# Fitting a nanobody to Holliday junction resolvase

The site on Holliday junction resolvase considered here combines two kinds of chemistry. Its strands display mostly hydrophobic side chains, while the neighbouring loops mix aromatic rings, charges and backbone groups. A nanobody must cover the nonpolar surface without stranding polar atoms away from water or a hydrogen-bond partner.

Target sequence: MKTKYKGYRVERKIKQNLEREGWIVVRAGGSFGKADLVCIKKGVCVFFQVKSTRKDKIYYKGYMGKMLEGFPFYVVVDFGYGDIEVFEPANVLEKGKGENFEEFIRKFC

Starting nanobody: QVQLQESGGGLVQAGGSLRLSCAVSGITVSTATLYWYRQAPGKQRELVAIILTNGITIYADSAKGRFTISRDNTKNTVYLQMDNLKPEDTAVYYCNAYADDREYWGQGTQVTVSS

Modelled complex:
Amino acid sequence: MKTKYKGYRVERKIKQNLEREGWIVVRAGGSFGKADLVCIKKGVCVFFQVKSTRKDKIYYKGYMGKMLEGFPFYVVVDFGYGDIEVFEPANVLEKGKGENFEEFIRKFC
Amino acid sequence: QVQLQESGGGLVQAGGSLRLSCAVSGITVSTATLYWYRQAPGKQRELVAIILTNGITIYADSAKGRFTISRDNTKNTVYLQMDNLKPEDTAVYYCNAYADDREYWGQGTQVTVSS
Repeated sequence: MKTKYKGYRVERKIKQNLEREGWIVVRAGGSFGKADLVCIKKGVCVFFQVKSTRKDKIYYKGYMGKMLEGFPFYVVVDFGYGDIEVFEPANVLEKGKGENFEEFIRKFC
Repeated sequence: QVQLQESGGGLVQAGGSLRLSCAVSGITVSTATLYWYRQAPGKQRELVAIILTNGITIYADSAKGRFTISRDNTKNTVYLQMDNLKPEDTAVYYCNAYADDREYWGQGTQVTVSS
């Protein structure tokens, strides 16, 4: 379970990292409410749900689809200490098993 | 040759409405991502709205509930309907498109909202 205030701080960090790499980032809501962020670069759209933990894994209970509104959906987990990883949705998201966040968002350069 | 041309700007009283148009040539609007940005004097240019190739619309917080982006594929034109305008909406509004790995900008249209 993720508190709204802790999630907001982590969301802002993720948003700032994306913007530094040239992404347009908008907070999701309404019909996109399964995601936290809508991210766009060079006309490509990706949806992110943002999570954080100090533990080695998260038992993810959110949206399980790989697509949202016709665009890719991923879960971004901040494990702390600079370790931010991207996952396809799954029941368990383990530290070290995701894709490095900075490498992921640079693929569109 | 790709061209984006905005029109429909002008002076309007607070609470009023205005519809901006962006006439597009050289690319097909239904296959591009189209954006509206605005820039007030002395401020950084900011996103207002996006329409994606599949027709999904996305709005900046400042625009939600008041502005509507849409497109007309037969006229190859993108619109920004602006309702309940406020003095802080005063800015130059720019149409922007991304297609064929290139970015295109219009020249902008001035919107001025008086109190």

All structures and outcomes here come from computational prediction, and none has been confirmed by experiment. Each candidate is a mutant of the template, the best design so far, and is compared with it. Numbering runs sequentially along each chain and follows no antibody scheme.

## 1. Tyr98→Trp

The binder's Tyr98, in CDR3, rests against the target's Lys42. With tryptophan there, the candidate is expected to be a stronger binder and becomes the template.

Trp98 keeps Lys42 and also reaches the target's Gly43, probably because its broader ring covers more of that loop. Elsewhere in the binder, Tyr35 gains a hydrogen bond to the Gly43 backbone, while Ile58 loses touch with the target's Phe32.

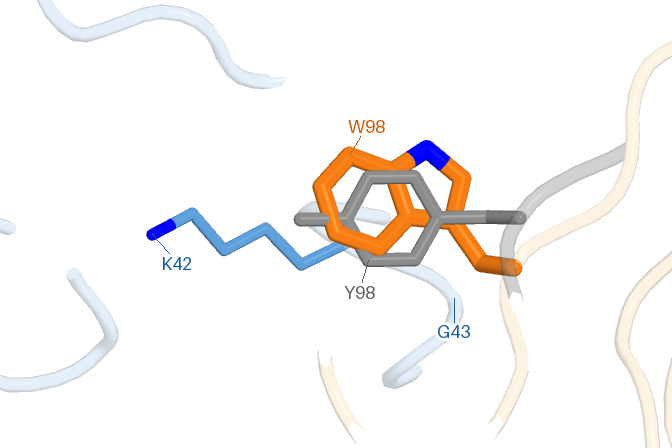
Tyr98→Trp beside Lys42 and Gly43, with the old side chain in gray, the new one in orange and target residues in blue. The close-ups each come from a single predicted structure, whose polar contacts are dashed; the text counts only contacts that most of the models share.

## 2. Thr33→His

In the binder's CDR1, Thr33 lies against the target's Gly43 and hydrogen-bonds to its backbone. Histidine is expected to give a weaker binder, so threonine stays.

His33 touches Gly43 and the target's Phe71 but makes no such bond. The binder's Tyr35 and Trp98 also lose their hold on Gly43, and its Leu52 leaves the target's Cys45. The ring seems to unsettle the fit around this loop.

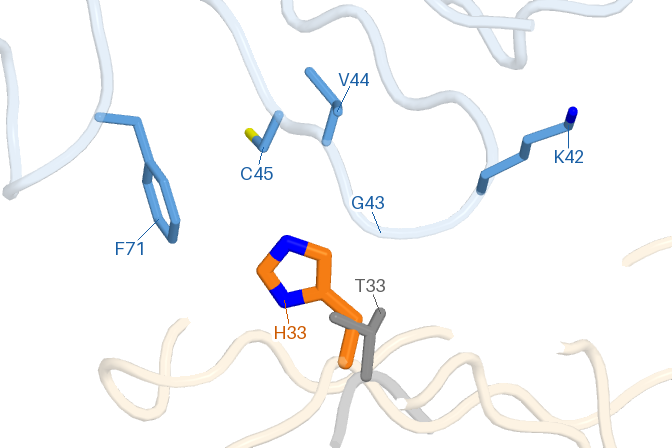
Thr33→His with target residues Lys42, Gly43, Val44, Cys45 and Phe71.

## 3. Leu52→Phe

Leu52, in the binder's CDR2, contacts the target's Cys45 and Phe71. The phenylalanine candidate is expected to be a stronger binder, and it takes over as the template.

Phe52 retains those partners and adds the target's Ile40, Gly43 and Val44. The binder's Ile56 now meets Phe71, and its Ile58 regains the target's Phe32. A larger, flat, nonpolar side chain likely fills this hydrophobic patch more completely.

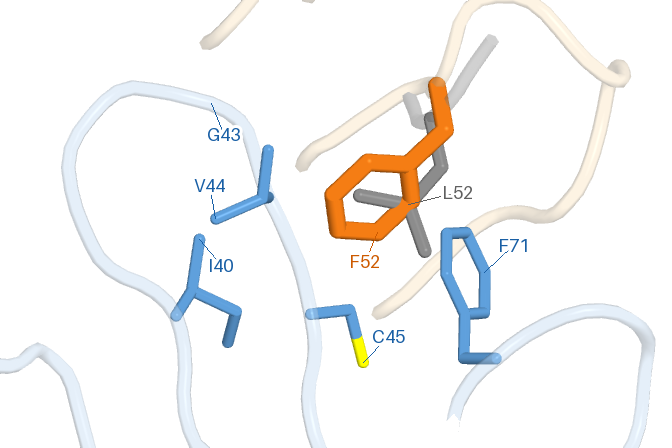
Leu52→Phe among target residues Ile40, Gly43, Val44, Cys45 and Phe71.

## 4. Ile50→Tyr

The binder's Ile50, also in CDR2, sits on the target's Ile40. Tyrosine is expected to make a much weaker binder and is dropped.

The complex cannot be modelled with confidence, so there are no contacts to interpret. A long, hydroxyl-tipped ring may not fit where two aliphatic side chains meet.

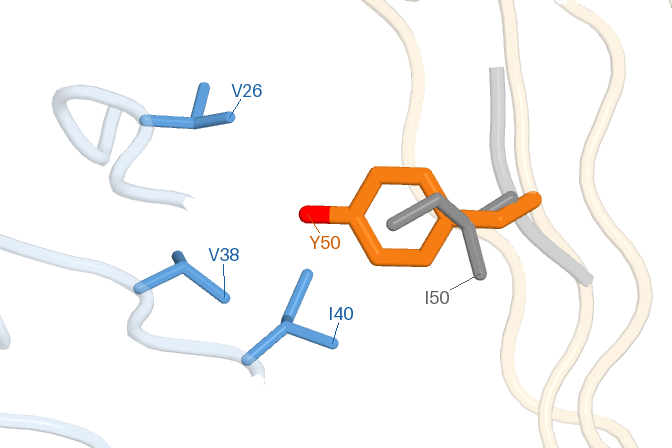
Ile50→Tyr near target residues Val26, Val38 and Ile40.

## 5. Phe52→Tyr

The binder's Phe52 spans the target's Ile40, Gly43, Val44, Cys45 and Phe71. This mutation adds just a hydroxyl, and a much weaker binder is expected. The template keeps phenylalanine.

No reliable binding arrangement emerges. The hydroxyl plausibly either collides with the target or is buried without a polar partner.

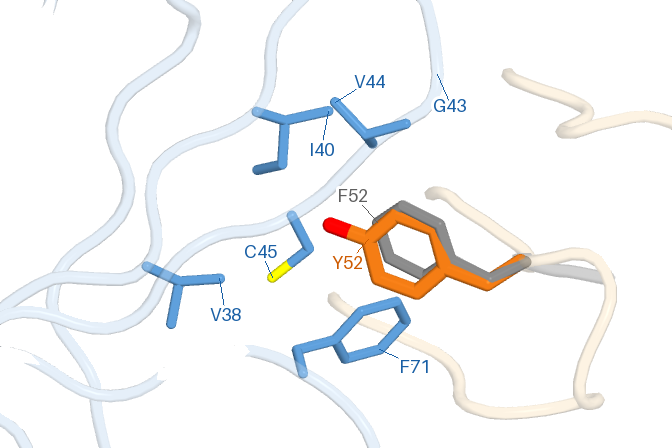
Phe52→Tyr, with the variant laid onto the template's pose, beside the target's Ile40, Gly43, Val44, Cys45 and Phe71.

## 6. Thr33→Leu

Leucine replaces the binder threonine that hydrogen-bonds to the backbone of the target's Gly43. The candidate is expected to be a far weaker binder and is set aside.

Its placement on the target is uncertain. Leucine is bulkier and has no side-chain hydrogen-bonding group, and either difference could matter so close to the backbone.

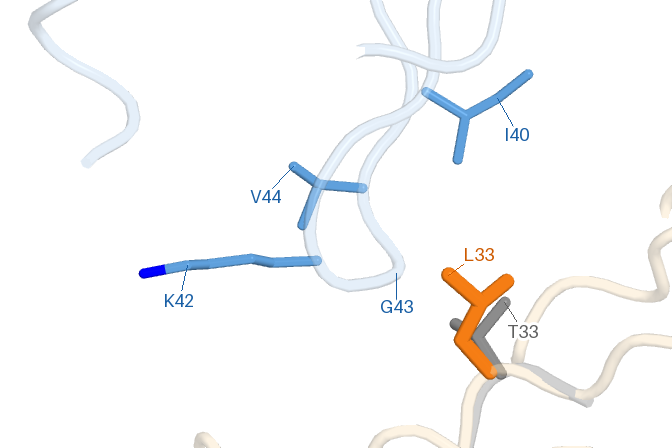
Thr33→Leu, superposed on the template's pose, near the target's Ile40, Lys42, Gly43 and Val44.

## 7. Phe52→Asn

A small amide takes the place of the binder ring lying between the target's Ile40, Cys45 and Phe71. The expectation is a much weaker binder, and Phe52 remains.

The prediction settles on no trustworthy complex. Asparagine probably covers too little of the patch while bringing polar atoms into nonpolar surroundings.

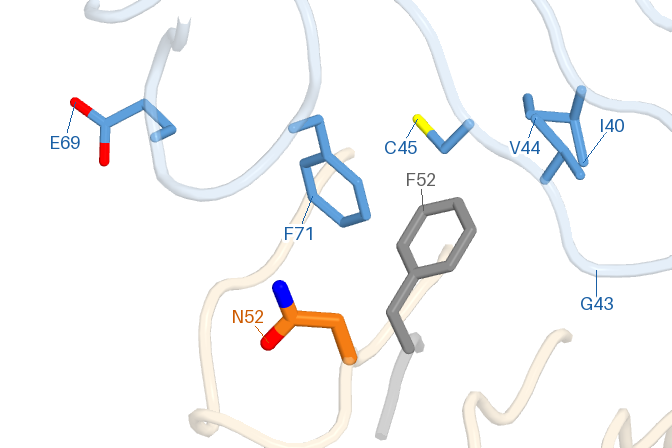
Phe52→Asn with the target's Ile40, Gly43, Val44, Cys45, Glu69 and Phe71.

## 8. Thr33→Gln

The binder's Thr33, which both touches and hydrogen-bonds to the target's Gly43, becomes a longer polar residue. This candidate is expected to be a much weaker binder and is not kept.

Gln33 preserves both interactions, but its neighbours suffer. The binder's Tyr35 loses the target's Ile24 and its own bond to Gly43, and the binder's Phe52 also leaves Gly43. Histidine, leucine and glutamine are all larger than threonine, which suggests that size matters here even when the hydrogen bond survives.

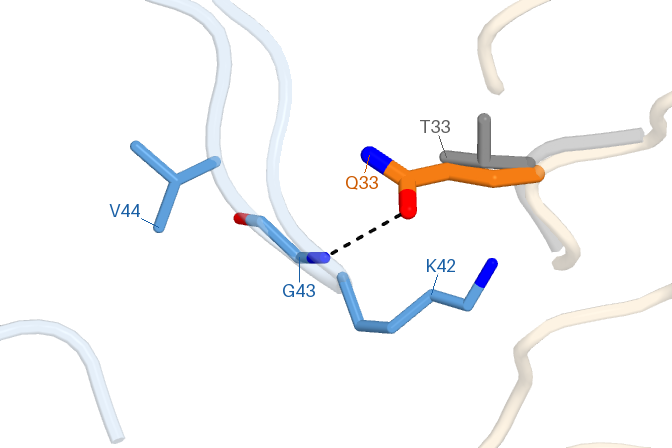
Thr33→Gln next to target residues Lys42, Gly43 and Val44.

## 9. Tyr35→Val

Tyr35, in the binder's CDR1, leans on the target's Ile24 and hydrogen-bonds to the Gly43 backbone. With valine, a far weaker binder is expected, and the template is unchanged.

The nanobody adopts a different pose, in which Val35 only grazes the target's Phe71. Tyrosine's reach and hydroxyl apparently help to fix the binder's orientation.

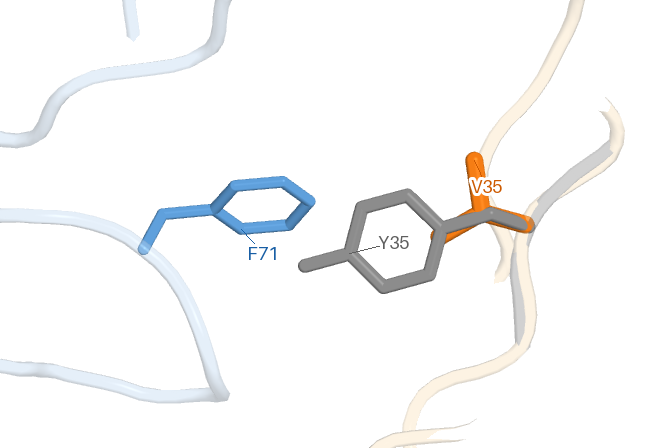
Tyr35→Val near the target's Phe71, with the old binder laid onto the new pose.

## 10. Ile56→Leu

The binder's Ile56, in CDR2, touches the target's Phe32, Glu69 and Phe71. Its isomer leucine is expected to yield a stronger binder, and this candidate becomes the template.

Leu56 holds the same partners and extends to the target's Phe47. Branching one carbon farther from the backbone may let it settle better among the aromatic rings.

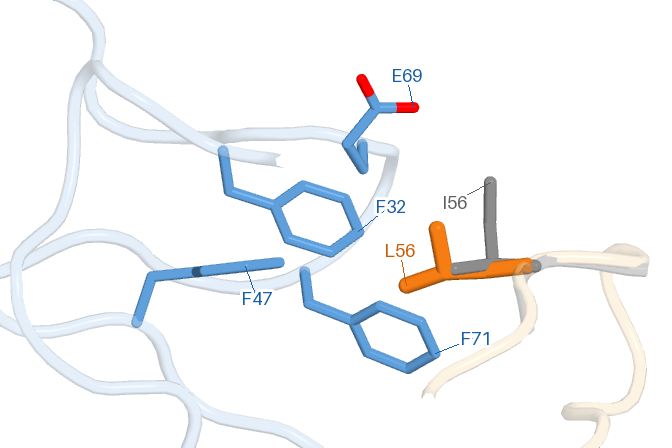
Ile56→Leu among target residues Phe32, Phe47, Glu69 and Phe71.

## 11. Phe52→Val

The binder's Phe52, which covers the target's Ile40, Gly43, Val44, Cys45 and Phe71, is exchanged for a small hydrophobic residue. The result is expected to be a much weaker binder and is discarded.

Val52 reaches only Phe71, and a new contact between the binder's Ile58 and Ile40 does not compensate. Nonpolar character alone seems insufficient without the size to span the patch.

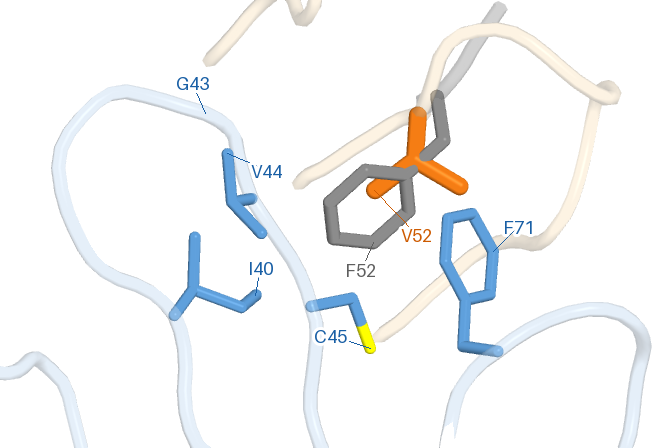
Phe52→Val with target residues Ile40, Gly43, Val44, Cys45 and Phe71.

## 12. Tyr35→Trp

In the current template, the binder's Tyr35 contacts the target's Ile24 and Ile40 and bonds to the Gly43 backbone. Tryptophan is expected to make a far weaker binder, so tyrosine is retained.

No dependable pose is found. The wider ring may crowd the isoleucines, and, like valine, it lacks the hydroxyl that can reach Gly43.

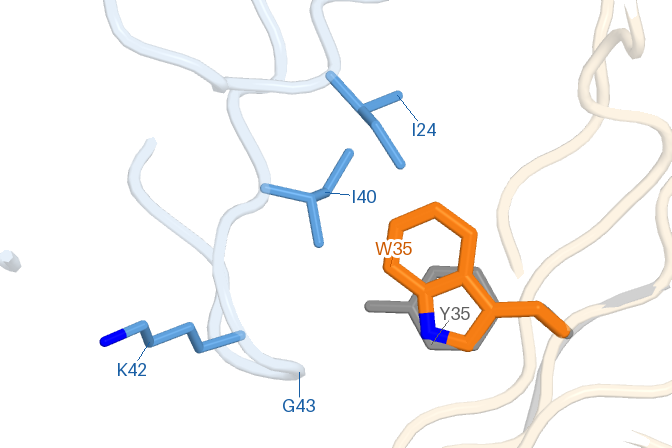
Tyr35→Trp, overlaid on the template's pose, beside the target's Ile24, Ile40, Lys42 and Gly43.

## 13. Thr57→Met

Thr57, in the binder's CDR2, only brushes the target's Phe32. With methionine, the candidate is expected to bind about as well as the template, which stays in place.

Met57 is just as peripheral, likely explaining the lack of effect. The binder's Tyr37 and Leu47 pick up contacts with the target's Ile24, to no evident benefit.

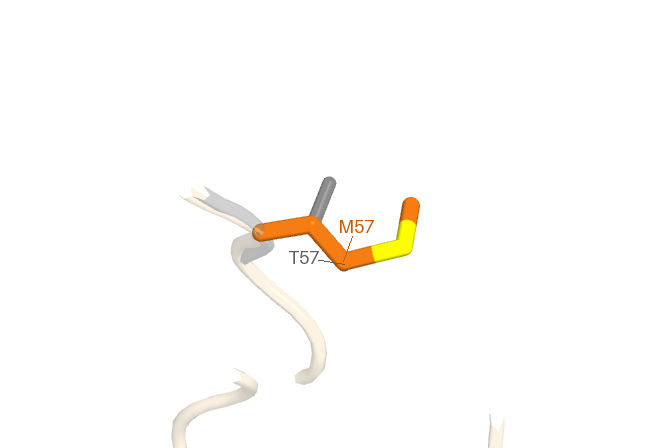
Thr57→Met, with no target residue close enough to be drawn.

## 14. Phe52→Lys

Lysine replaces the binder ring that lies against the target's Ile40, Val44, Cys45 and Phe71. A much weaker binder is expected, and the mutation is rejected.

The candidate has no convincing modelled complex. Burying a charge on this hydrophobic patch would presumably be costly, and a flexible chain cannot reproduce the ring's flat face.

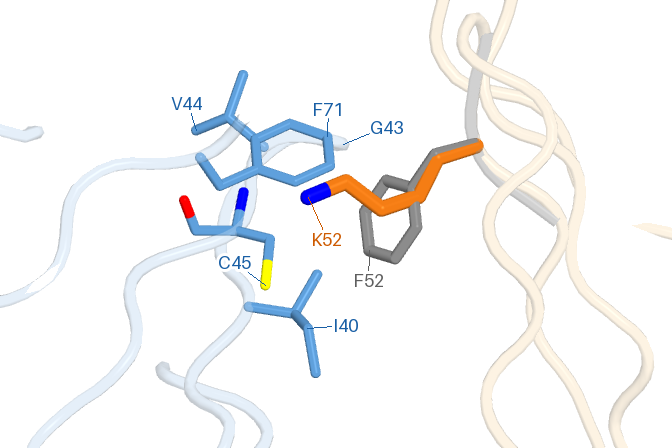
Phe52→Lys, placed on the template's pose, with the target's Ile40, Gly43, Val44, Cys45 and Phe71.

## 15. Leu34→Asn

The binder's Leu34, in CDR1, has no consistent contact with the target. Asparagine leaves expected binding essentially unchanged and is not carried forward.

Asn34 likewise stays clear of the target. The binder's Leu56 loses the target's Phe47 at no apparent cost, so that contact may not be the whole explanation for leucine's advantage at position 56.

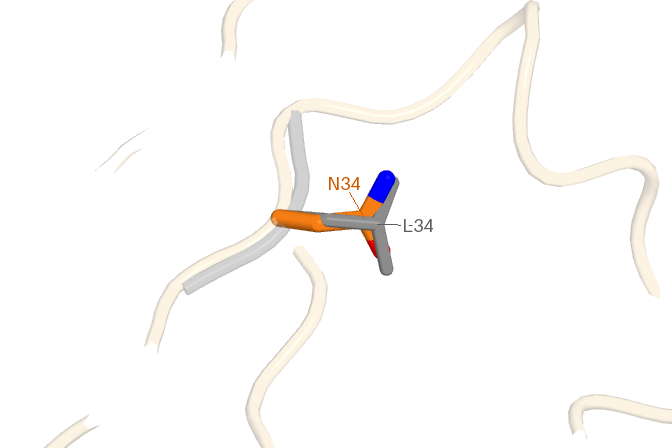
Leu34→Asn, with no target residue near enough to show.

## 16. Thr57→Glu

A negative charge enters at the binder's Thr57, which skims the target's Phe32. The candidate is expected to be a comparable binder, and threonine stays.

Glu57 also barely meets Phe32, while the binder's Tyr37 gains the target's Ile24. Tolerance of both methionine and glutamate suggests that this side chain points largely away from the interface.

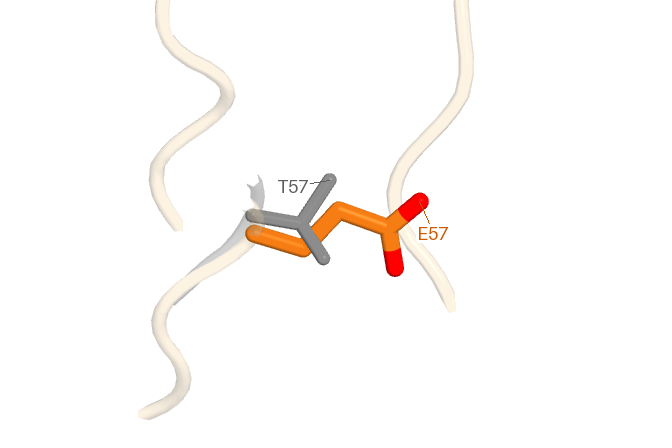
Thr57→Glu, with no target residue within drawing range.

## 17. Asn54→Tyr

Asn54, in the binder's CDR2, hydrogen-bonds to the backbone of the target's Glu69 and rests on Phe71. The tyrosine candidate is expected to be a far weaker binder, so asparagine is kept.

The model cannot place it reliably. A large ring probably cannot make the short amide's backbone bond and may crowd the target loop.

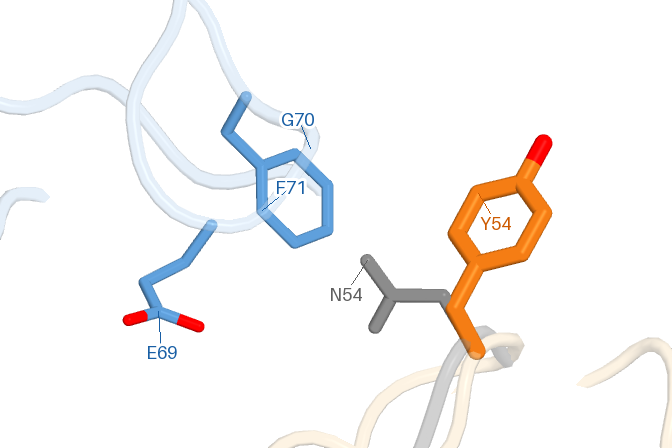
Asn54→Tyr, laid onto the template's pose, beside the target's Glu69, Gly70 and Phe71.

## 18. Ile50→Tyr

This mutation recurs on a template that now carries Leu56, with the binder's Ile50 still against the target's Ile40. Again a much weaker binder is expected, and isoleucine remains.

Once more there is no credible pose. The change at position 56 does not appear to make tyrosine any easier to accommodate.

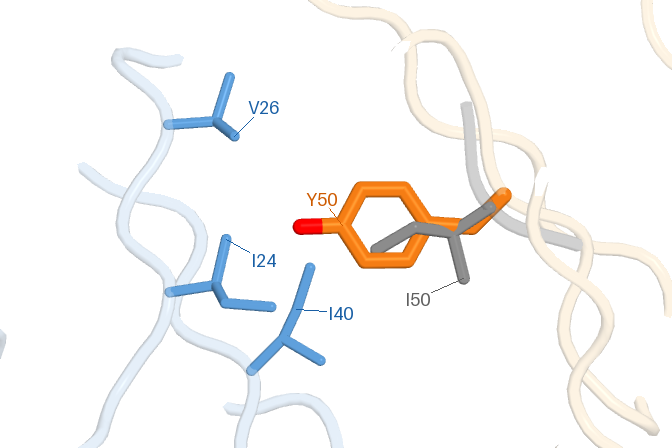
Ile50→Tyr near target residues Ile24, Val26 and Ile40.

## The resulting design

The best design combines Tyr98→Trp, Leu52→Phe and Ile56→Leu. It is expected to be a much stronger binder than the starting nanobody, and its interface is predicted with confidence.

Final nanobody: QVQLQESGGGLVQAGGSLRLSCAVSGITVSTATLYWYRQAPGKQRELVAIIFTNGLTIYADSAKGRFTISRDNTKNTVYLQMDNLKPEDTAVYYCNAWADDREYWGQGTQVTVSS

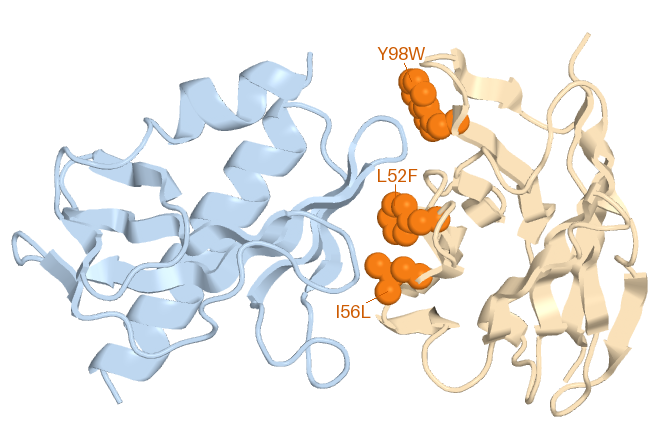
The whole final complex, with the target in pale blue, the binder in pale orange and the side chains that differ from the start as orange spheres.

## What this target wants from a binder

The predictions favor a closely fitted hydrophobic core supplied by CDR2. Binder position 52 does best with phenylalanine, spanning the target's Ile40, Cys45 and Phe71, and position 56 with leucine, among the target's Phe32, Phe47 and Phe71. The binder's aliphatic Ile50 and Ile58 cover the target's Ile40 and its Val26, Phe32 and Val38, respectively, although position 58 is never varied.

Around this core, the predictions favor precise hydrogen bonds to the target's backbone: from the binder's small Thr33 and long Tyr35 to Gly43, and from its Asn54 to Glu69. A broad tryptophan ring at binder position 98 suits the target's Lys42 and Gly43.

The modelled outcomes argue against larger residues at binder positions 33, 50 and 54, against valine or tryptophan at 35, and against small, polar or charged side chains at 52, where even an added hydroxyl is costly. The substitutions tried at positions 34 and 57 make little predicted difference.